# Designing a nanobody against dTDP-4-dehydrorhamnose 3,5-epimerase

The target, dTDP-4-dehydrorhamnose 3,5-epimerase: MKITKTPINELIILEPKIFGDDRGYFIESFQEKWFIENISNTKFIQDNESKSSKGVLRGLHFQIPPFEQAKLVRVIEGEVLDVAVDLRKNSKTYGKHYSVILNSTNKKQFFVPRGFAHGFIVLSNTAIFSYKVDNLYSPSHDSGLAWNDEDLKIDWKINSSLIKLSEKDKIQSKFKDFVTPFS

The starting nanobody, numbered sequentially rather than by an antibody scheme: QVQLQESGGGLVQPGGSLRLSCAASGDILEMTVSGWYRQAPGHQRELVAVKYSETVSGYTESVKGRFTISRDNARKMVYLQMNSLKPEDTAVYYCNAKVRYRRGGLIERGKYWGQGTQVTVSS

Nothing here was measured: every structure and every effect on binding is a computed prediction.

## Round 1: Tyr52→Met + Val56→Met

In the Tyr52→Met + Val56→Met variant, predicted binding is much weaker than in the starting design, our baseline. Both residues lie in the binder's CDR2 and rest against target Ile64 and Pro181. Tyr52 also packs against target Val179 and hydrogen-bonds to its backbone. Methionine is hydrophobic but flexible and lacks tyrosine's hydroxyl, which may explain why the variant finds no reliable placement. We cannot tell which change matters more.

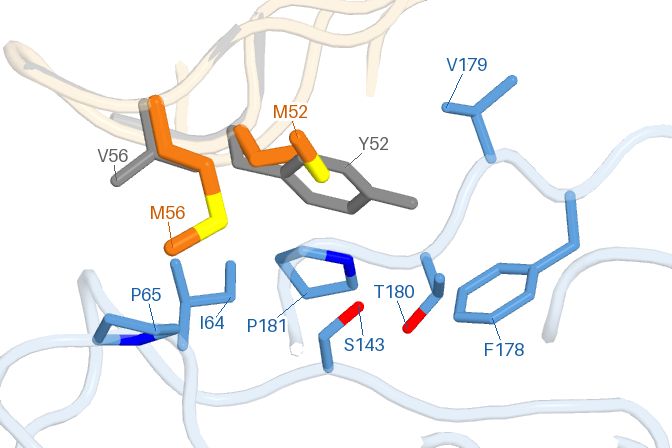
Tyr52→Met + Val56→Met overlaid on the baseline pose near target Ile64, Val179 and Pro181, with old side chains gray, new ones orange and target residues blue. Only one of the repeated predictions is pictured each time, with dashes for its possible hydrogen bonds; only those that persist from model to model count as bonds in the text.

## Round 2: Glu30→Arg + Tyr52→Arg

When Glu30→Arg + Tyr52→Arg is modeled, the complex is greatly destabilized. Glu30, in CDR1, lies against target Ser140 in the baseline, but the variant has no trustworthy pose in which to read new contacts. Arginine at 52 would bring a charge to a largely nonpolar patch, a plausible cost, although the charge reversal at 30 could contribute.

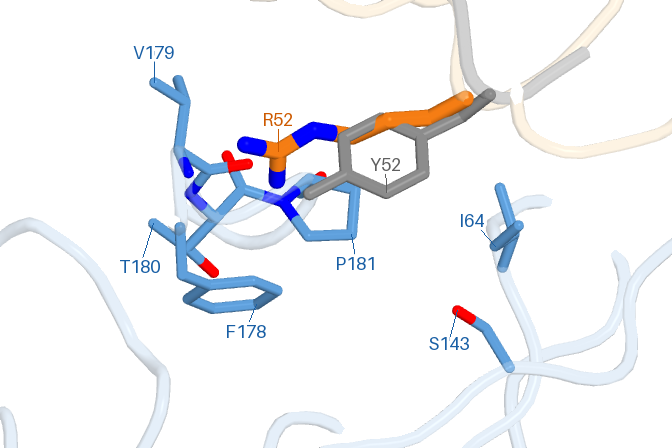
Tyr52→Arg overlaid on the baseline pose, near target Ile64, Val179 and Pro181.

## Round 3: Gly58→Pro

For the Gly58→Pro variant, predicted binding strength falls sharply. Gly58, in CDR2, only grazes target Val179, yet with proline the binder has no dependable docking position. Proline restricts the backbone and removes its amide hydrogen, so it may distort the segment that presents the binder's Tyr52 and Val56.

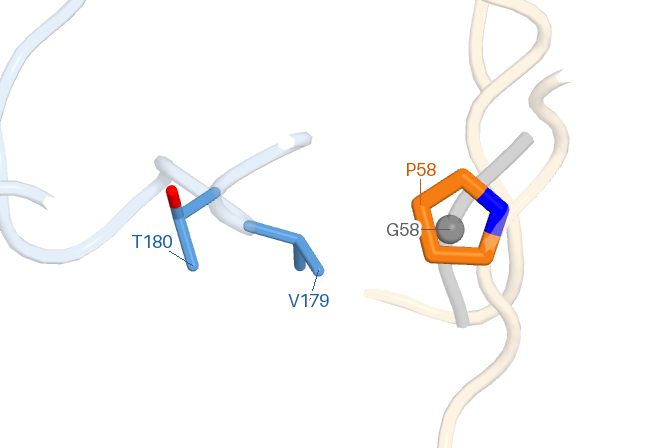
Gly58→Pro, with target Val179 and Thr180.

## Round 4: Val33→Thr

The binder is altered by Val33→Thr, and its predicted grip tightens. In CDR1, Val33 brushes target Ile64 and Ser143, while threonine brushes only Ser143. Swapping a methyl for a hydroxyl preserves the shape and may suit that polar neighbor. Elsewhere, binder Arg45 gains a backbone hydrogen bond with target Lys176, suggesting a small shift in pose. This variant becomes the baseline.

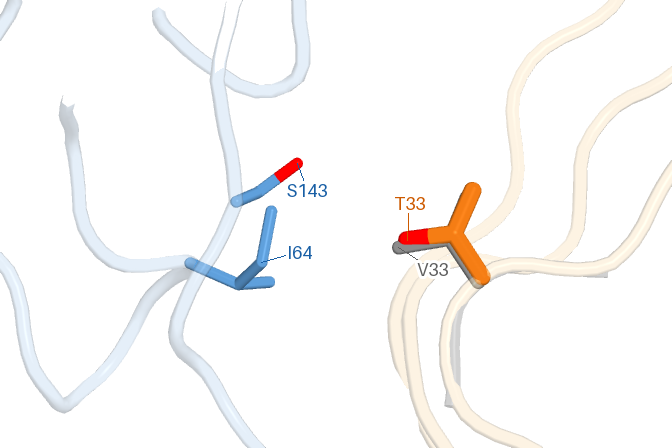
Val33→Thr, with target Ile64 and Ser143.

## Round 5: Glu30→Tyr

In the Glu30→Tyr variant, the computed association is far weaker than in the baseline. Glutamate packs against target Ser140, whereas tyrosine only skims Pro139 and Ser140, and binder Arg45 loses its bond to target Lys176. The ring seems to find no snug place on this short target helix, so added bulk brings no added packing.

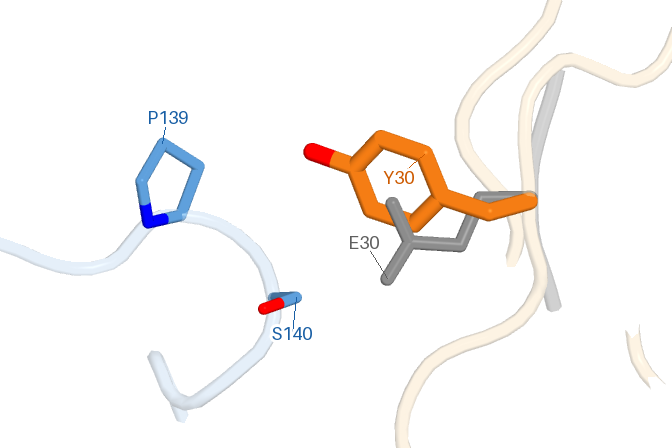
Glu30→Tyr, with target Pro139 and Ser140.

## Round 6: Ser53→Glu

When Ser53→Glu is modeled, the complex becomes much less stable. The small CDR2 serine lightly touches target Ile64, Pro65 and His141, and with glutamate no convincing pose emerges. A longer, charged side chain may be hard to fit here, particularly with the target's acidic Asp142 nearby.

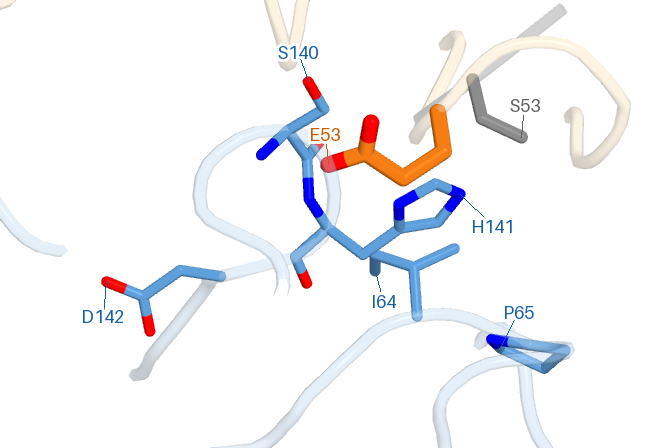
Ser53→Glu overlaid on the baseline pose, near target Ile64, Pro65, His141 and Asp142.

## Round 7: Gly105→Glu

For the Gly105→Glu variant, predicted binding stays at about the same strength. Neither residue makes lasting contact with the target from this part of CDR3, so the new charge probably just faces solvent. The baseline keeps its glycine.

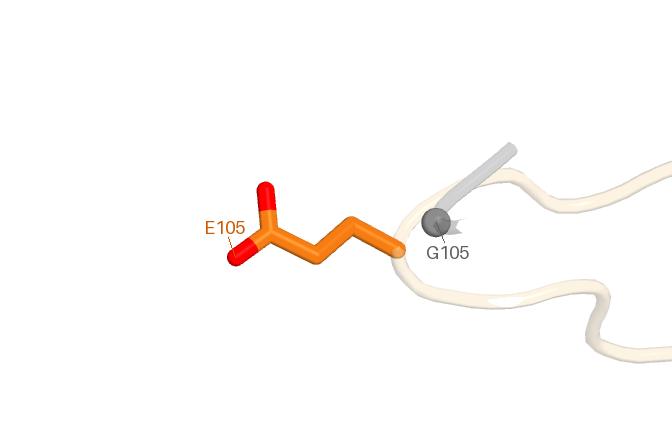
Gly105→Glu, with no target residue close enough to be drawn.

## Round 8: Arg100→Phe + Arg109→Trp

The changes Arg100→Phe + Arg109→Trp, both in CDR3, tighten the binder's predicted hold. Arg100 hardly reaches target Pro139, but phenylalanine packs against both Pro139 and Ser140. Arg109 hydrogen-bonds to target Tyr137 and forms a salt bridge with Asp142, yet also presses against the positively charged Lys168. Tryptophan gives up those polar contacts and keeps the Lys168 packing without the repulsion. Flat aromatic rings generally suit both a proline ring and the hydrocarbon stem of a lysine.

The binder's Lys98 also trades its hydrogen bond to target Gln172 for bonds to the backbone of Pro139 and Asp142. Binder Glu30 loses its packing on target Ser140, and binder Arg45 its bond to target Lys176. Neither change can take sole credit, and both enter the baseline.

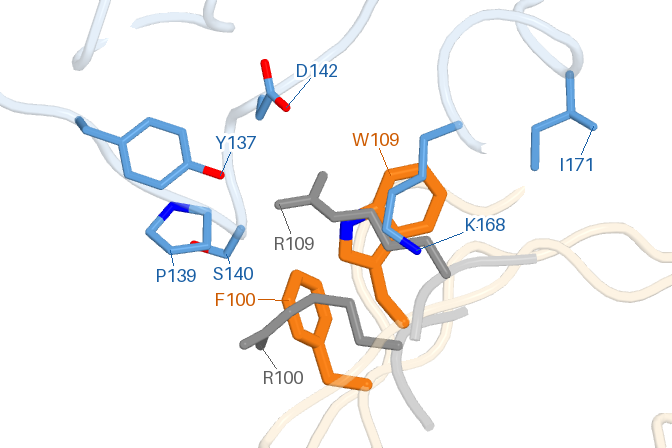
Arg100→Phe + Arg109→Trp, with target Tyr137, Pro139, Ser140, Asp142 and Lys168.

## Round 9: Thr32→Ile + Trp109→Arg

In the Thr32→Ile + Trp109→Arg variant, predicted binding is weaker than in the baseline. Isoleucine at 32, in CDR1, rests on target Ser140 as threonine does. Arginine recovers the salt bridge to target Asp142, but sits near the like charge of Lys168 without packing against it. Binder Lys98 also loses its bond to the target's Pro139 backbone. The salt bridge apparently cannot offset these costs, though isoleucine may share the blame.

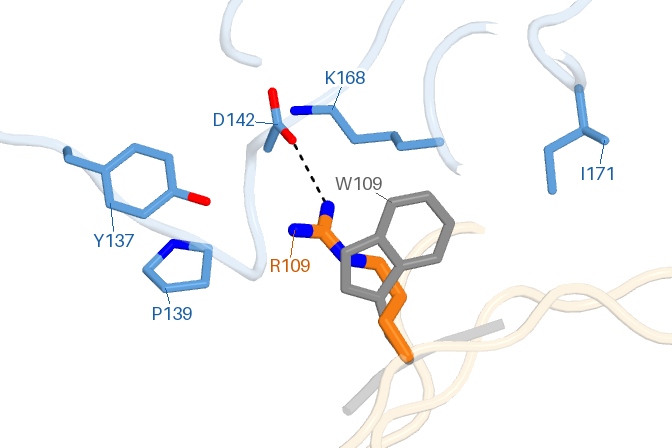
Trp109→Arg, with target Tyr137, Asp142 and Lys168.

## Round 10: Thr32→Tyr + Thr33→Met

When Thr32→Tyr + Thr33→Met is modeled, the complex is strongly destabilized. Tyr32 keeps the contact with target Ser140, and Met33 turns a light touch on target Ile64 into packing against Ile64 and Ser143. Binder Gln44 gains a hydrogen bond to target Lys176. However, framework Tyr37 loses its packing on target Asp177, and CDR3 Lys111 loses both its packing on target Ile171 and its hydrogen bond to that residue's backbone. The larger CDR1 side chains may lever the binder away from these contacts.

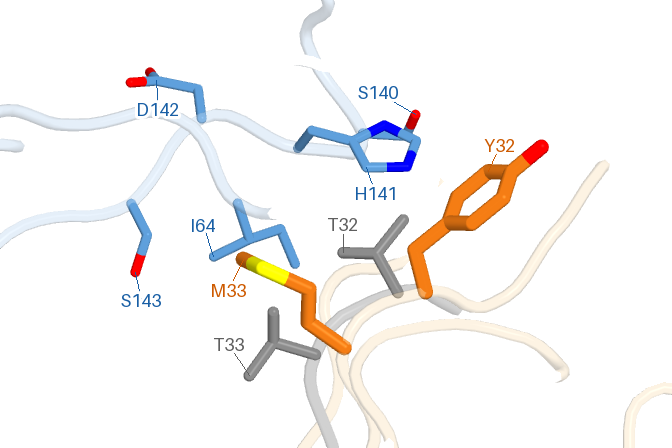
Thr32→Tyr + Thr33→Met, with target Ile64, Ser140 and Ser143.

## Round 11: Thr32→Asn + Lys111→Asn

For the Thr32→Asn + Lys111→Asn variant, expected binding strength drops steeply. Asn32 skims target residues Pro139 to Asp142 instead of packing on Ser140. The shorter Asn111 still lies against target Ile171 but no longer bonds to its backbone. Although binder Val56 gains packing on target Ile64, binder Lys98 loses its backbone partners and Phe100 slips off target Ser140. The hold around the short helix thus seems to loosen.

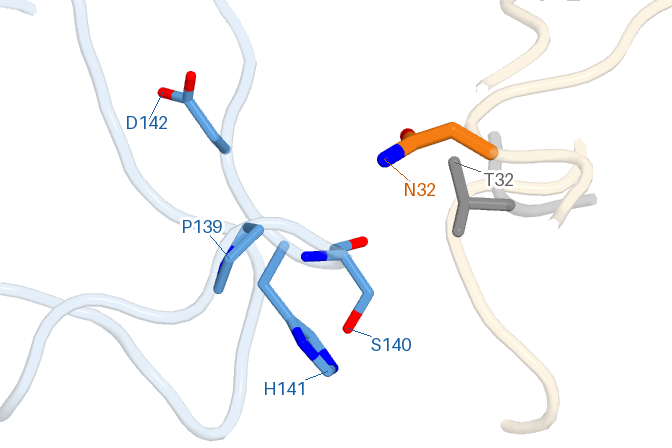
Thr32→Asn, with target Pro139, Ser140, His141 and Asp142.

## Round 12: Val50→Tyr + Phe100→Val

The binder is altered by Val50→Tyr + Phe100→Val, and its predicted grip is greatly loosened. Val50, in CDR2, just reaches target Val179, while Phe100 covers target Pro139 and Ser140. The variant yields no credible pose. Tyrosine may crowd its site, valine may be too short to replace the ring, or both.

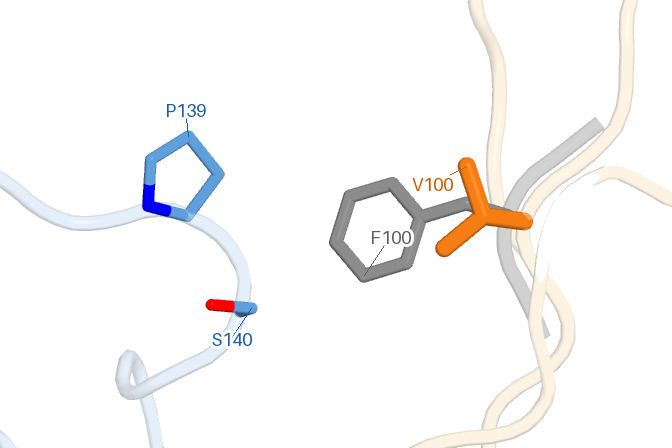
Phe100→Val overlaid on the baseline pose, near target Pro139 and Ser140.

## Round 13: Val50→Leu + Lys98→Asn

In the Val50→Leu + Lys98→Asn variant, computed binding is far weaker than in the baseline, and the placement is unreliable. Lysine's long side chain can donate hydrogen bonds to the backbone of target Pro139 and Asp142, which asparagine probably cannot reach. Position 50 is again enlarged beside target Val179, so crowding is another possible cause.

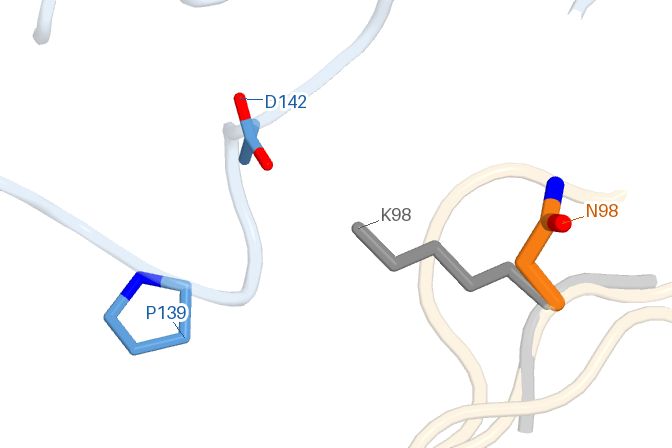
Lys98→Asn overlaid on the baseline pose, near target Pro139 and Asp142.

## Round 14: Val56→Ala + Lys111→Tyr

When Val56→Ala + Lys111→Tyr is modeled, the complex loses much of its stability. Val56 packs against target Pro181, but alanine, presumably too short, makes no persistent contact. Tyr111 retains lysine's packing on target Ile171 without the backbone hydrogen bond, and binder Tyr37 loses its packing on target Asp177. Either change could drive the decline.

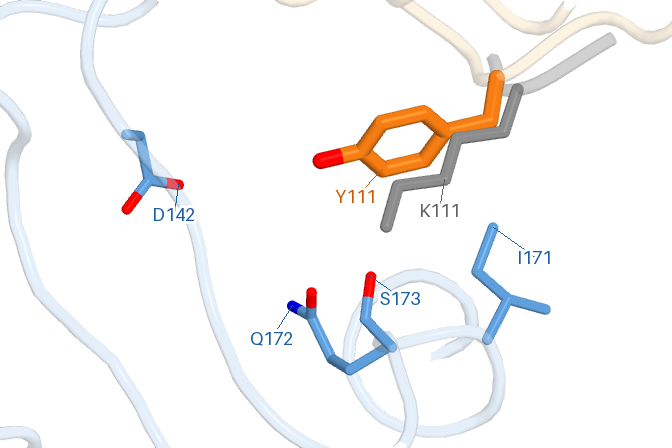
Lys111→Tyr, with target Ile171, Gln172 and Ser173.

## Round 15: Ser53→Thr + Val56→Ile

For the Ser53→Thr + Val56→Ile variant, predicted binding strength grows. Each change adds one carbon to CDR2. Thr53 keeps serine's light contact with target Pro65 and His141 and also brushes Ile64. Ile56 packs against target Pro65 as well as Pro181. These compact, branched side chains seem to fill the nonpolar patch better, even though binder Lys111 loses its bond to the target's Ile171 backbone. Both changes are kept.

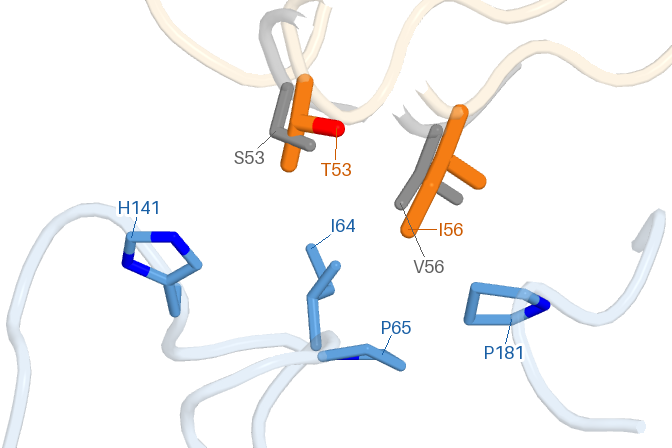
Ser53→Thr + Val56→Ile, with target Ile64, Pro65, His141 and Pro181.

## What this target wants from a binder

The best design carries Val33→Thr + Ser53→Thr + Val56→Ile + Arg100→Phe + Arg109→Trp. Its interface is modeled with confidence, and it is predicted to bind far better than the start.

Its sequence: QVQLQESGGGLVQPGGSLRLSCAASGDILEMTTSGWYRQAPGHQRELVAVKYTETISGYTESVKGRFTISRDNARKMVYLQMNSLKPEDTAVYYCNAKVFYRRGGLIEWGKYWGQGTQVTVSS

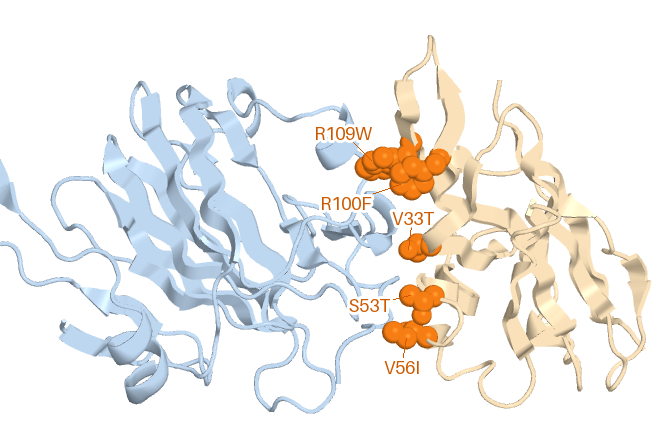
The final complex, with the target pale blue, the binder pale orange and side chains that differ from the start as orange spheres.

On the target's nonpolar loop patch of Ile64, Pro65, Val179 and Pro181, the predictions favor binder Tyr52, which both packs and hydrogen-bonds to the backbone, and a branched hydrophobic residue such as Ile56. Small threonines suit binder positions 33 and 53.

Around target Pro139 to Asp142, they favor compact Thr32, aromatic Phe100 and the long hydrogen-bond donor Lys98. Against target Lys168, the uncharged ring of binder Trp109 appears preferable to arginine. The binder's framework Tyr37 and Leu47 rest on target Asp177, and its Lys111 packs on target Ile171 and bonds to Gln172. Binder Lys64 remains near target Lys89, a like-charge pairing that no round tests.

The predictions argue against tyrosine at binder position 30, glutamate at 53 and proline at 58. With less certainty, because the changes come in pairs, they also discourage replacing Tyr52 or Lys111, enlarging 32, 33 or 50, and shortening 56, 98 or 100.